What a Helical Face and Its Neighbouring Loop Ask of a Small Binder

The target is a bacterial transferase hexapeptide repeat protein from Bacteroidota, possibly one domain of a longer chain.

Target sequence: MKHKLLLLYSWFVRTLLIWLPDVPFIMRFRGWLYGLGMKSCGKNFQVAHSASLQGVENFIVGRNAYLANQVIVLASTIVHIEDEVMIAPNSVLVTGNHTLHNGTFRYASAPASSICLRKGAWVAANCTVLAGAILPEGSVLSANSCLHSMKDEMKMQKYSVYGGNPARFIKSIL

Starting binder, 63 residues: DDDDDDDDDALRRFIYPIAILAAKIYKANGLMSESMKQYFMDGAETFNFPPDEKAELRRVMNS

Modelled complex:
Amino acid sequence: MKHKLLLLYSWFVRTLLIWLPDVPFIMRFRGWLYGLGMKSCGKNFQVAHSASLQGVENFIVGRNAYLANQVIVLASTIVHIEDEVMIAPNSVLVTGNHTLHNGTFRYASAPASSICLRKGAWVAANCTVLAGAILPEGSVLSANSCLHSMKDEMKMQKYSVYGGNPARFIKSIL
Amino acid sequence: DDDDDDDDDALRRFIYPIAILAAKIYKANGLMSESMKQYFMDGAETFNFPPDEKAELRRVMNS
């Protein structure tokens, strides 16, 4: 029941404020309203009008986070968006997955896995971030990339550029 | 510096009643934890609520 009520709440926030422009004051108000339903939410969370956030009870959002237009976050488990994370337009975060059951994927799901975007990370435009993914501190997921959960990446380098599908380390920014 | 555009007192006046209503709902449903009280006050600071509006919000949260 709590989950269904917060889905309705998130829909109301988006629907009632969709008509308001994305000036910083209004983006912070939208973020603040979403944050009322979140597990925790820091100051100055900014959300663009066309972003779609579902499962806000699973969001842990830091200070000064920024979600641009057409960002979609589907949180069936924890989504951790740390301080000063930026998610650029048209990017999608999904913690869930589907499995084959009776010949289709429609009704069966694998267990959800959390997503963590570390402090200062940047998800560039038109990216996909999948269940279990981690984007390291100060690092960039290059435009049009798909970041997977990777069991064998024992060390994800901070302050680095990642890209591709599946996303791989490209270079250090430092 | 994202804050330079936040001078609109008309928008703040629109936000205040919403904040009060939300605080009343949270209080009435037993959801007003200490961390939630801080979140409401963080909002009041972000939206430049004057002292009398901050005081009323605090009174509602503690009622």

Let us begin with how this binder sits. It lays two helices against a target helix running from Phe25 to Leu36 and the loop after it, up to Asn44. On the binder's first helix, Leu11 and Ile15 rest on target Phe25, with Ile26 and Phe29 close by, and Tyr26 packs on target Leu36 and hydrogen-bonds to its backbone. On the second helix, Tyr39 and Phe40 cover target Trp32 and Leu36, Asp42 forms a salt bridge with target Lys43, Thr46 lies on target Arg28, and Phe47 sits among target Phe25, Arg28, Phe29 and Trp32. Structures and effects alike are computed from models of the interface; no experiment has measured them.

What do D2K/F14L do to this starting design, our first incumbent? Binder Asp2, in the loose leading segment, has no steady partner, and Phe14 on the first helix only grazes target Phe29. Prediction: the design is level with the incumbent by the score, so the incumbent stays. Neither Lys2 nor Leu14 holds a steady target contact, which fits so small an effect.

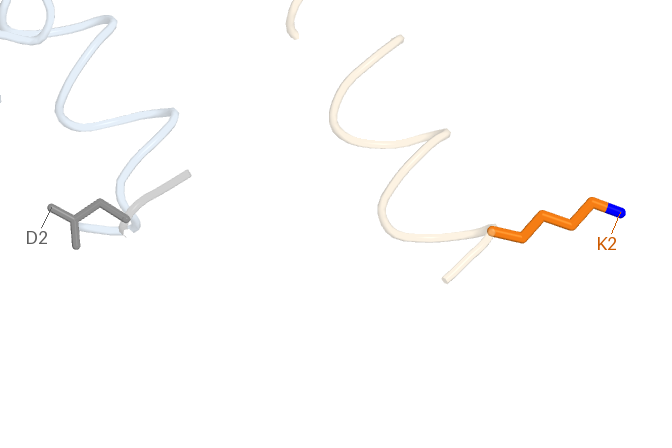
D2K on the binder, with the old binder laid onto the new pose; the old side chain is gray and the new one orange, and no target residue is close enough to be drawn. Dashes in these pictures mark polar contacts in a single prediction; the text goes by what most predictions agree on, which may be fewer bonds.

Can the second helix take a hydroxyl in D6N/F40Y? Binder Asp6 touches nothing steadily, while Phe40 packs on target Trp32 and Leu36. Prediction: the design is inferior by the score, and the incumbent stays. The model finds no trustworthy placement, so there are no new contacts to read. Tyrosine's added polarity may suit this greasy spot poorly, though D6N changes too.

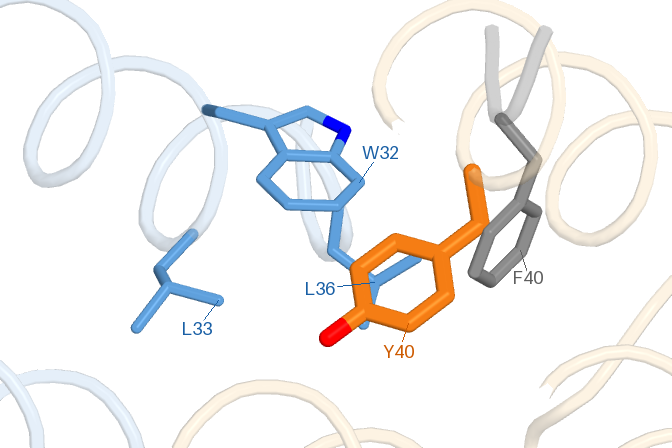
F40Y on the binder, beside target Trp32, Leu33 and Leu36.

What if a charge goes, in D5Y/D42S? Binder Asp5 has no steady contact; Asp42 packs on target Lys43 and pairs with its charge. Prediction: these replacements are expected to reduce affinity, and the incumbent stays. Again the modelled pose is too uncertain to interpret. Serine cannot offer lysine a negative charge, a possible part of the loss, but the two replacements are not separated.

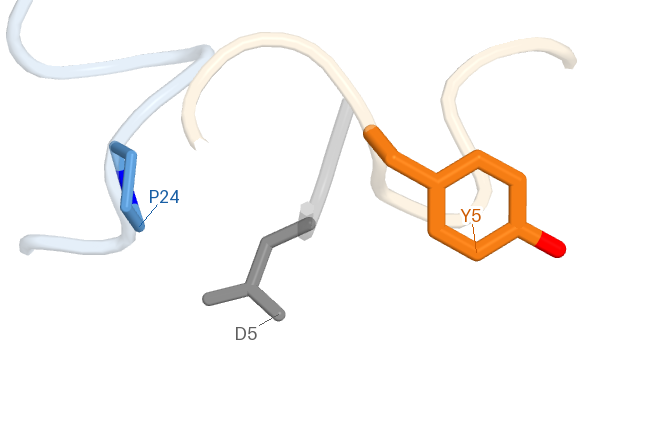
D5Y on the binder, beside target Pro24.

Would a longer side chain help in A19M? Binder Ala19, on the first helix, just brushes target Trp32. Prediction: the replacement is expected to enhance affinity, and this design becomes the incumbent. Met19 now packs on Trp32, probably because its longer, nonpolar side chain covers surface that alanine is too small to reach.

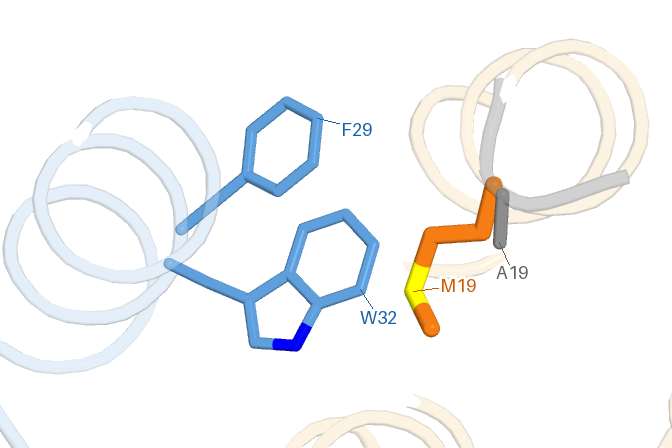
A19M on the binder, beside target Phe29 and Trp32.

Is methionine as welcome one stretch back, in I15M/N48K? Binder Ile15 packs on target Phe25 and Phe29; Asn48, in the loop after the second helix, skims Phe25. Prediction: by the score the design is inferior, and the A19M design remains the incumbent. Met15 keeps both of its partners, but Lys48 holds none, and Thr46 loses Arg28. The contacts do not show which replacement matters more.

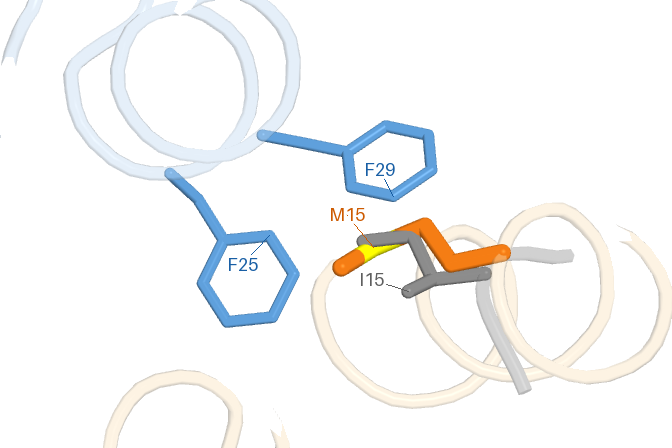
I15M on the binder, beside target Phe25 and Phe29.

Do different rings serve in M19F/F47Y? Binder Met19 packs on target Trp32, and Phe47 on Phe25, Arg28, Phe29 and Trp32. Prediction: affinity is expected to fall sharply, so the incumbent stays. No dependable pose emerges. Tyrosine's polar hydroxyl may fit badly in Phe47's largely nonpolar surroundings, but M19F could equally contribute.

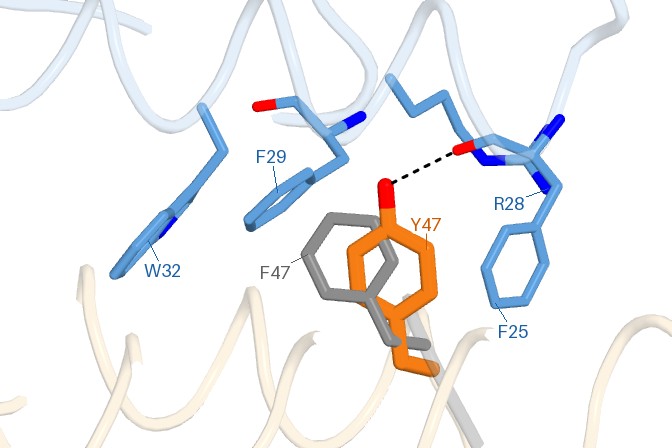
F47Y on the binder, beside target Phe25, Arg28, Phe29 and Trp32.

What follows when both interface tyrosines change, in Y26F/Y39H? Binder Tyr26 packs on target Leu36 and bonds to its backbone. Tyr39 packs on Trp32, Gly35, Leu36 and Cys41, and shares hydrogen bonds with Trp32 through both its own backbone and its side chain. Prediction: the design is superior by the score and takes over as the incumbent. Phe26 keeps the packing but gives up the hydrogen bond. His39 keeps its bonds to Trp32 and adds one to that residue's side chain, while Met36 now rests on target Leu36. Asp42 stays on Lys43 without the salt bridge. The polar histidine's extra bond may help, but the pair is never split.

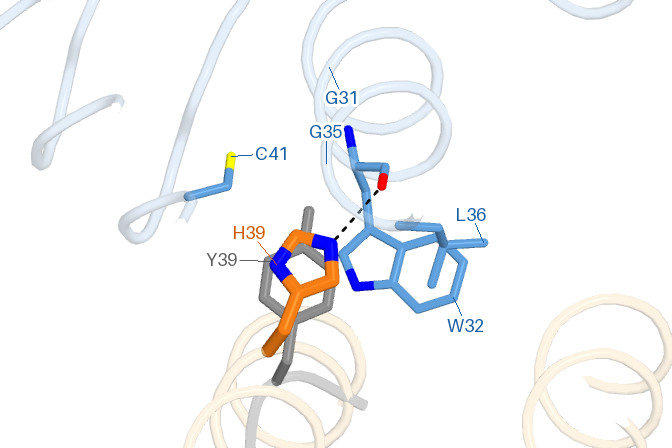
Y39H on the binder, beside target Gly31, Trp32, Gly35, Leu36 and Cys41.

Can a flexible chain replace the ring in D8E/F47M? Binder Asp8 packs on target Phe25; Phe47 touches Phe25, Arg28, Phe29 and Trp32. Prediction: the design is inferior by the score, and the incumbent keeps its place. Glu8 holds Phe25, but Met47 loses Arg28, the binder shifts, and His39 loses its hydrogen bonds to Trp32. Methionine's lack of an aromatic ring is one plausible reason.

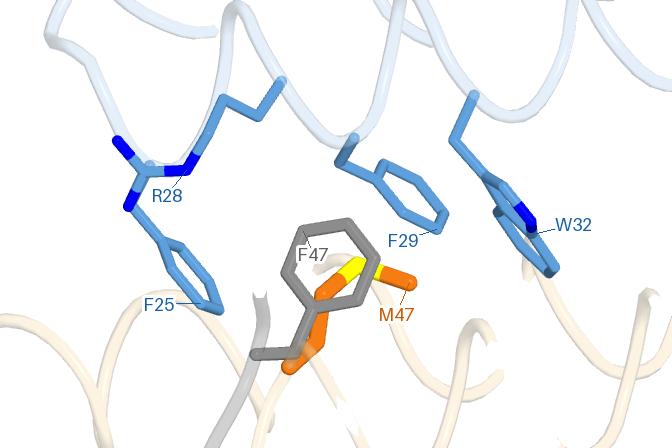
F47M on the binder, beside target Phe25, Arg28, Phe29 and Trp32.

How does I18T/H39R fare, with a polar residue on one helix and a charged one on the other? Binder Ile18 packs on target Phe29, and His39 is bonded to and packed on Trp32, with Gly35 and Cys41 nearby. Prediction: affinity is expected to be about unchanged, and the incumbent stays. The pose moves: Thr18 reaches Phe12 and Leu17 as well as Phe29, while Arg39 leaves Trp32, packing on Leu36 and bonding to Gly35's backbone. New contacts may offset lost ones.

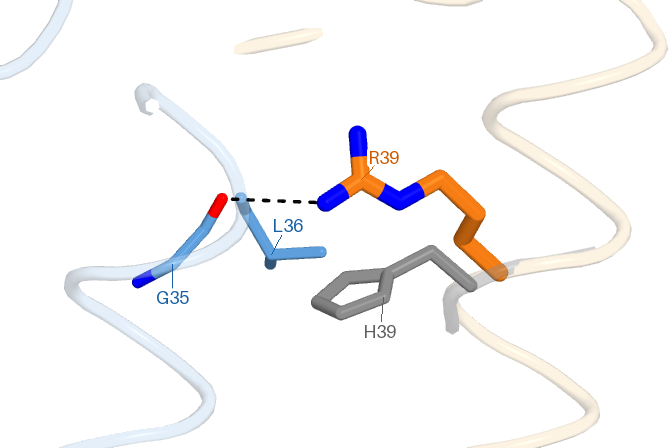
H39R on the binder, beside target Gly35 and Leu36, with the old binder laid onto the new pose.

Does a ring help where nothing is touched, as in I25F? Binder Ile25, on the first helix, has no steady target contact. Prediction: the replacement is expected to reduce affinity greatly, and the incumbent stays. Phe25 of the binder packs on target Leu5 and Tyr9, the pose shifts, and contacts with Cys41, Lys43 and Arg28 vanish. The larger aromatic side chain probably favors a neighbouring greasy patch at the loop's expense.

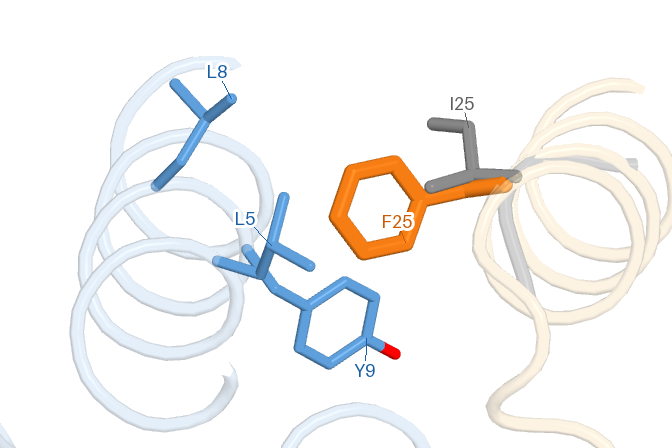
I25F on the binder, beside target Leu5, Leu8 and Tyr9, with the old binder laid onto the new pose.

Could a ring that can hydrogen-bond do better, in E45Q/F47H? Binder Glu45 only skims target Lys43; Phe47 has its four partners, Phe25, Arg28, Phe29 and Trp32. Prediction: the design is far inferior by the score, leaving the incumbent in place. His47 bonds to Phe29's backbone but loses Arg28, and Gln45 holds nothing steadily. The binder shifts, and His39 loses its packing on Trp32. Histidine's polarity may count against it here, though E45Q is not ruled out.

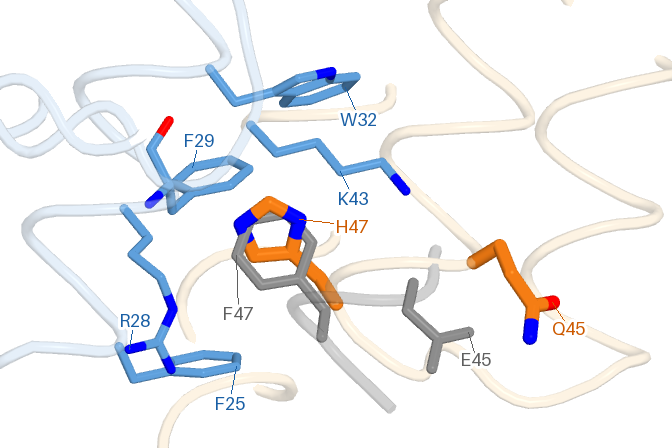
F47H and E45Q on the binder, beside target Phe25, Arg28, Phe29, Trp32 and Lys43.

Can added bulk make up for a polar swap, in G43L/F47N? Binder Gly43 lightly meets target Trp32, and Phe47 covers its usual four residues. Prediction: a large loss of affinity is expected, and the incumbent stays. Leu43 does pack on Arg28, Phe29 and Trp32, while Asn47 bonds to Arg28 and to Phe25's backbone but no longer packs on Phe29 or Trp32. Small, polar asparagine probably covers this greasy surface poorly, though Leu43 may share the blame.

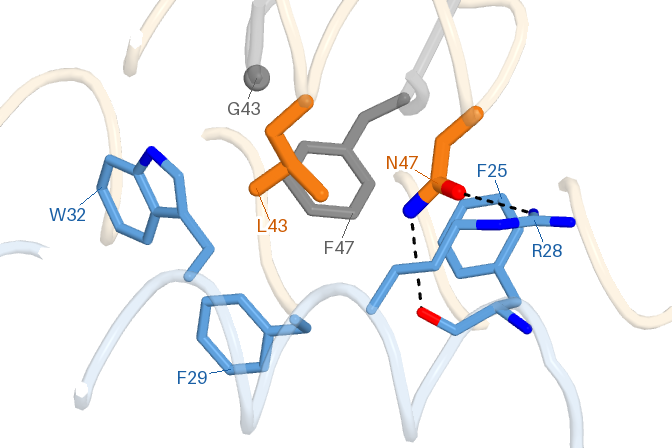
F47N and G43L on the binder, beside target Phe25, Arg28, Phe29 and Trp32.

What does a charge do at the start of the first helix, in L11K? Binder Leu11 packs on target Phe25. Prediction: the replacement is inferior by the score, and the incumbent stays. Lys11 still lies on Phe25, but the pose shifts and His39 loses two of its hydrogen bonds with Trp32. A charged side chain is likely less at ease than leucine beside an aromatic, nonpolar neighbour.

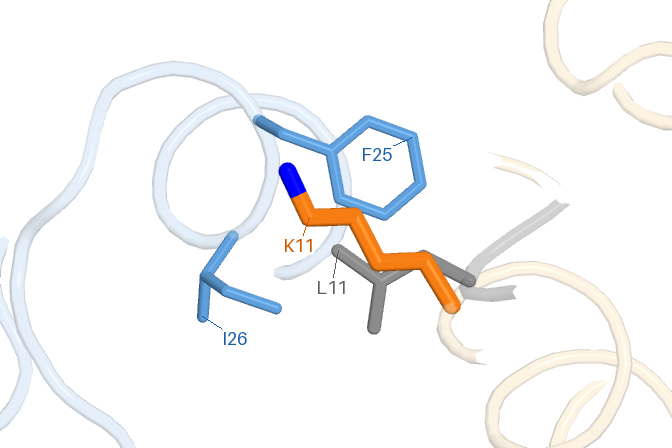
L11K on the binder, beside target Phe25 and Ile26.

Does arginine at 39 behave the same in new company, in A22P/H39R? Binder Ala22 barely meets target Trp32 and Leu36; His39 bonds to and packs on Trp32. Prediction: affinity is expected to drop heavily, and the incumbent stays. Pro22 turns to Tyr9 and Leu33, Arg39 keeps only a bond to Gly35's backbone, and the binder shifts off Lys43 and Arg28. Since H39R comes out level beside I18T, it need not be the whole cause; proline, a poor fit inside a helix, is a suspect.

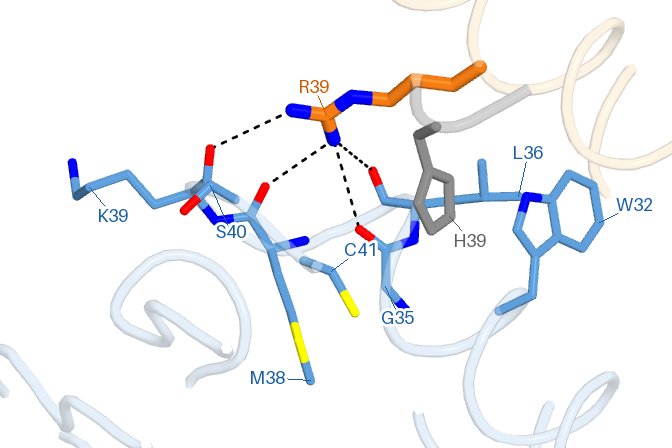
H39R on the binder, beside target Trp32, Gly35, Leu36, Met38, Lys39, Ser40 and Cys41.

What of two neighbours changed at once, in T46Y/F47M? Binder Thr46 packs on target Arg28, next to Phe47 and its four partners. Prediction: by the score the design is far inferior, and the incumbent stays. The model offers no reliable pose. Tyrosine's bulk and methionine's missing ring are both possible reasons.

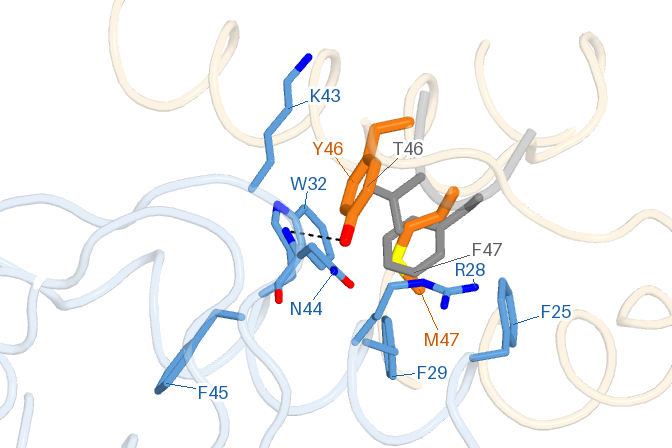
F47M and T46Y on the binder, beside target Phe25, Arg28, Phe29, Trp32, Lys43, Asn44 and Phe45.

And if both helices lose a ring, in F26E/F47L? Binder Phe26 packs on target Leu36, and Phe47 on Phe25, Arg28, Phe29 and Trp32. Prediction: affinity is expected to be much reduced, and the incumbent stays. No clear pose results. A negative charge facing leucine is unfavorable, and leucine lacks phenylalanine's ring, but their shares are unknown.

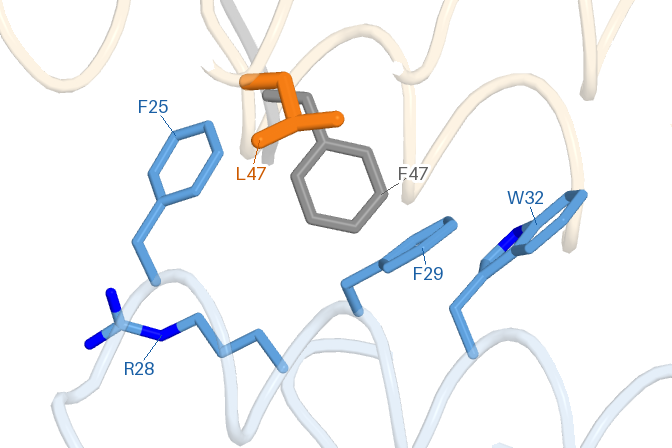
F47L on the binder, laid onto the earlier design's pose, beside target Phe25, Arg28, Phe29 and Trp32.

Is a charge acceptable near the loop, in M36K/A44G? Binder Met36, on the second helix, packs on target Leu36; Ala44 touches nothing steadily. Prediction: the design is superior by the score and becomes the incumbent. Lys36 hydrogen-bonds to the backbones of target Leu36 and Met38, while Gly44 still has no steady contact. The polar lysine's new bonds are a likely reason, though A44G comes along untested.

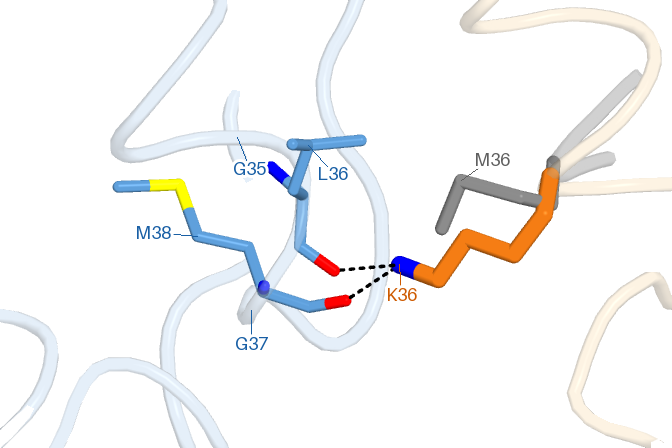
M36K on the binder, beside target Gly35, Leu36, Gly37 and Met38.

This last incumbent is the best design overall, carrying A19M, Y26F/Y39H and M36K/A44G, and by the score it is far superior to the start.

Best design: DDDDDDDDDALRRFIYPIMILAAKIFKANGLMSESKKQHFMDGGETFNFPPDEKAELRRVMNS

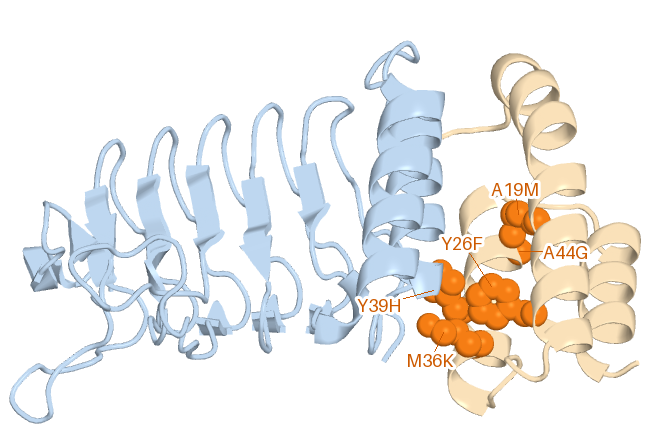
The whole final complex, target pale blue and binder pale orange, with the side chains that differ from the start as orange spheres.

What, then, does this target want? The predictions favor a greasy first helix: leucine at 11 rather than lysine, isoleucine at 15 with less certainty, and methionine at 19 to cover Trp32. Position 26 appears to want a nonpolar ring on Leu36, though its changes always come in pairs. On the second helix, phenylalanine at 47 is the steadiest choice: tyrosine, histidine, methionine, leucine and asparagine all appear in inferior designs, each time with a partner replacement. Phenylalanine at 40 looks worth keeping on similar, thinner evidence. Polar groups seem to pay near the helix's end and the loop, where His39 bonds to Trp32 and Lys36 reaches backbone; arginine at 39 gives mixed results. Aspartate at 42 is a cautious keep, although its salt bridge is not essential to a better score. Avoid adding bulk where it can draw the binder elsewhere, as I25F does, and do not count contacts alone: G43L gains several in a design that still falls far behind.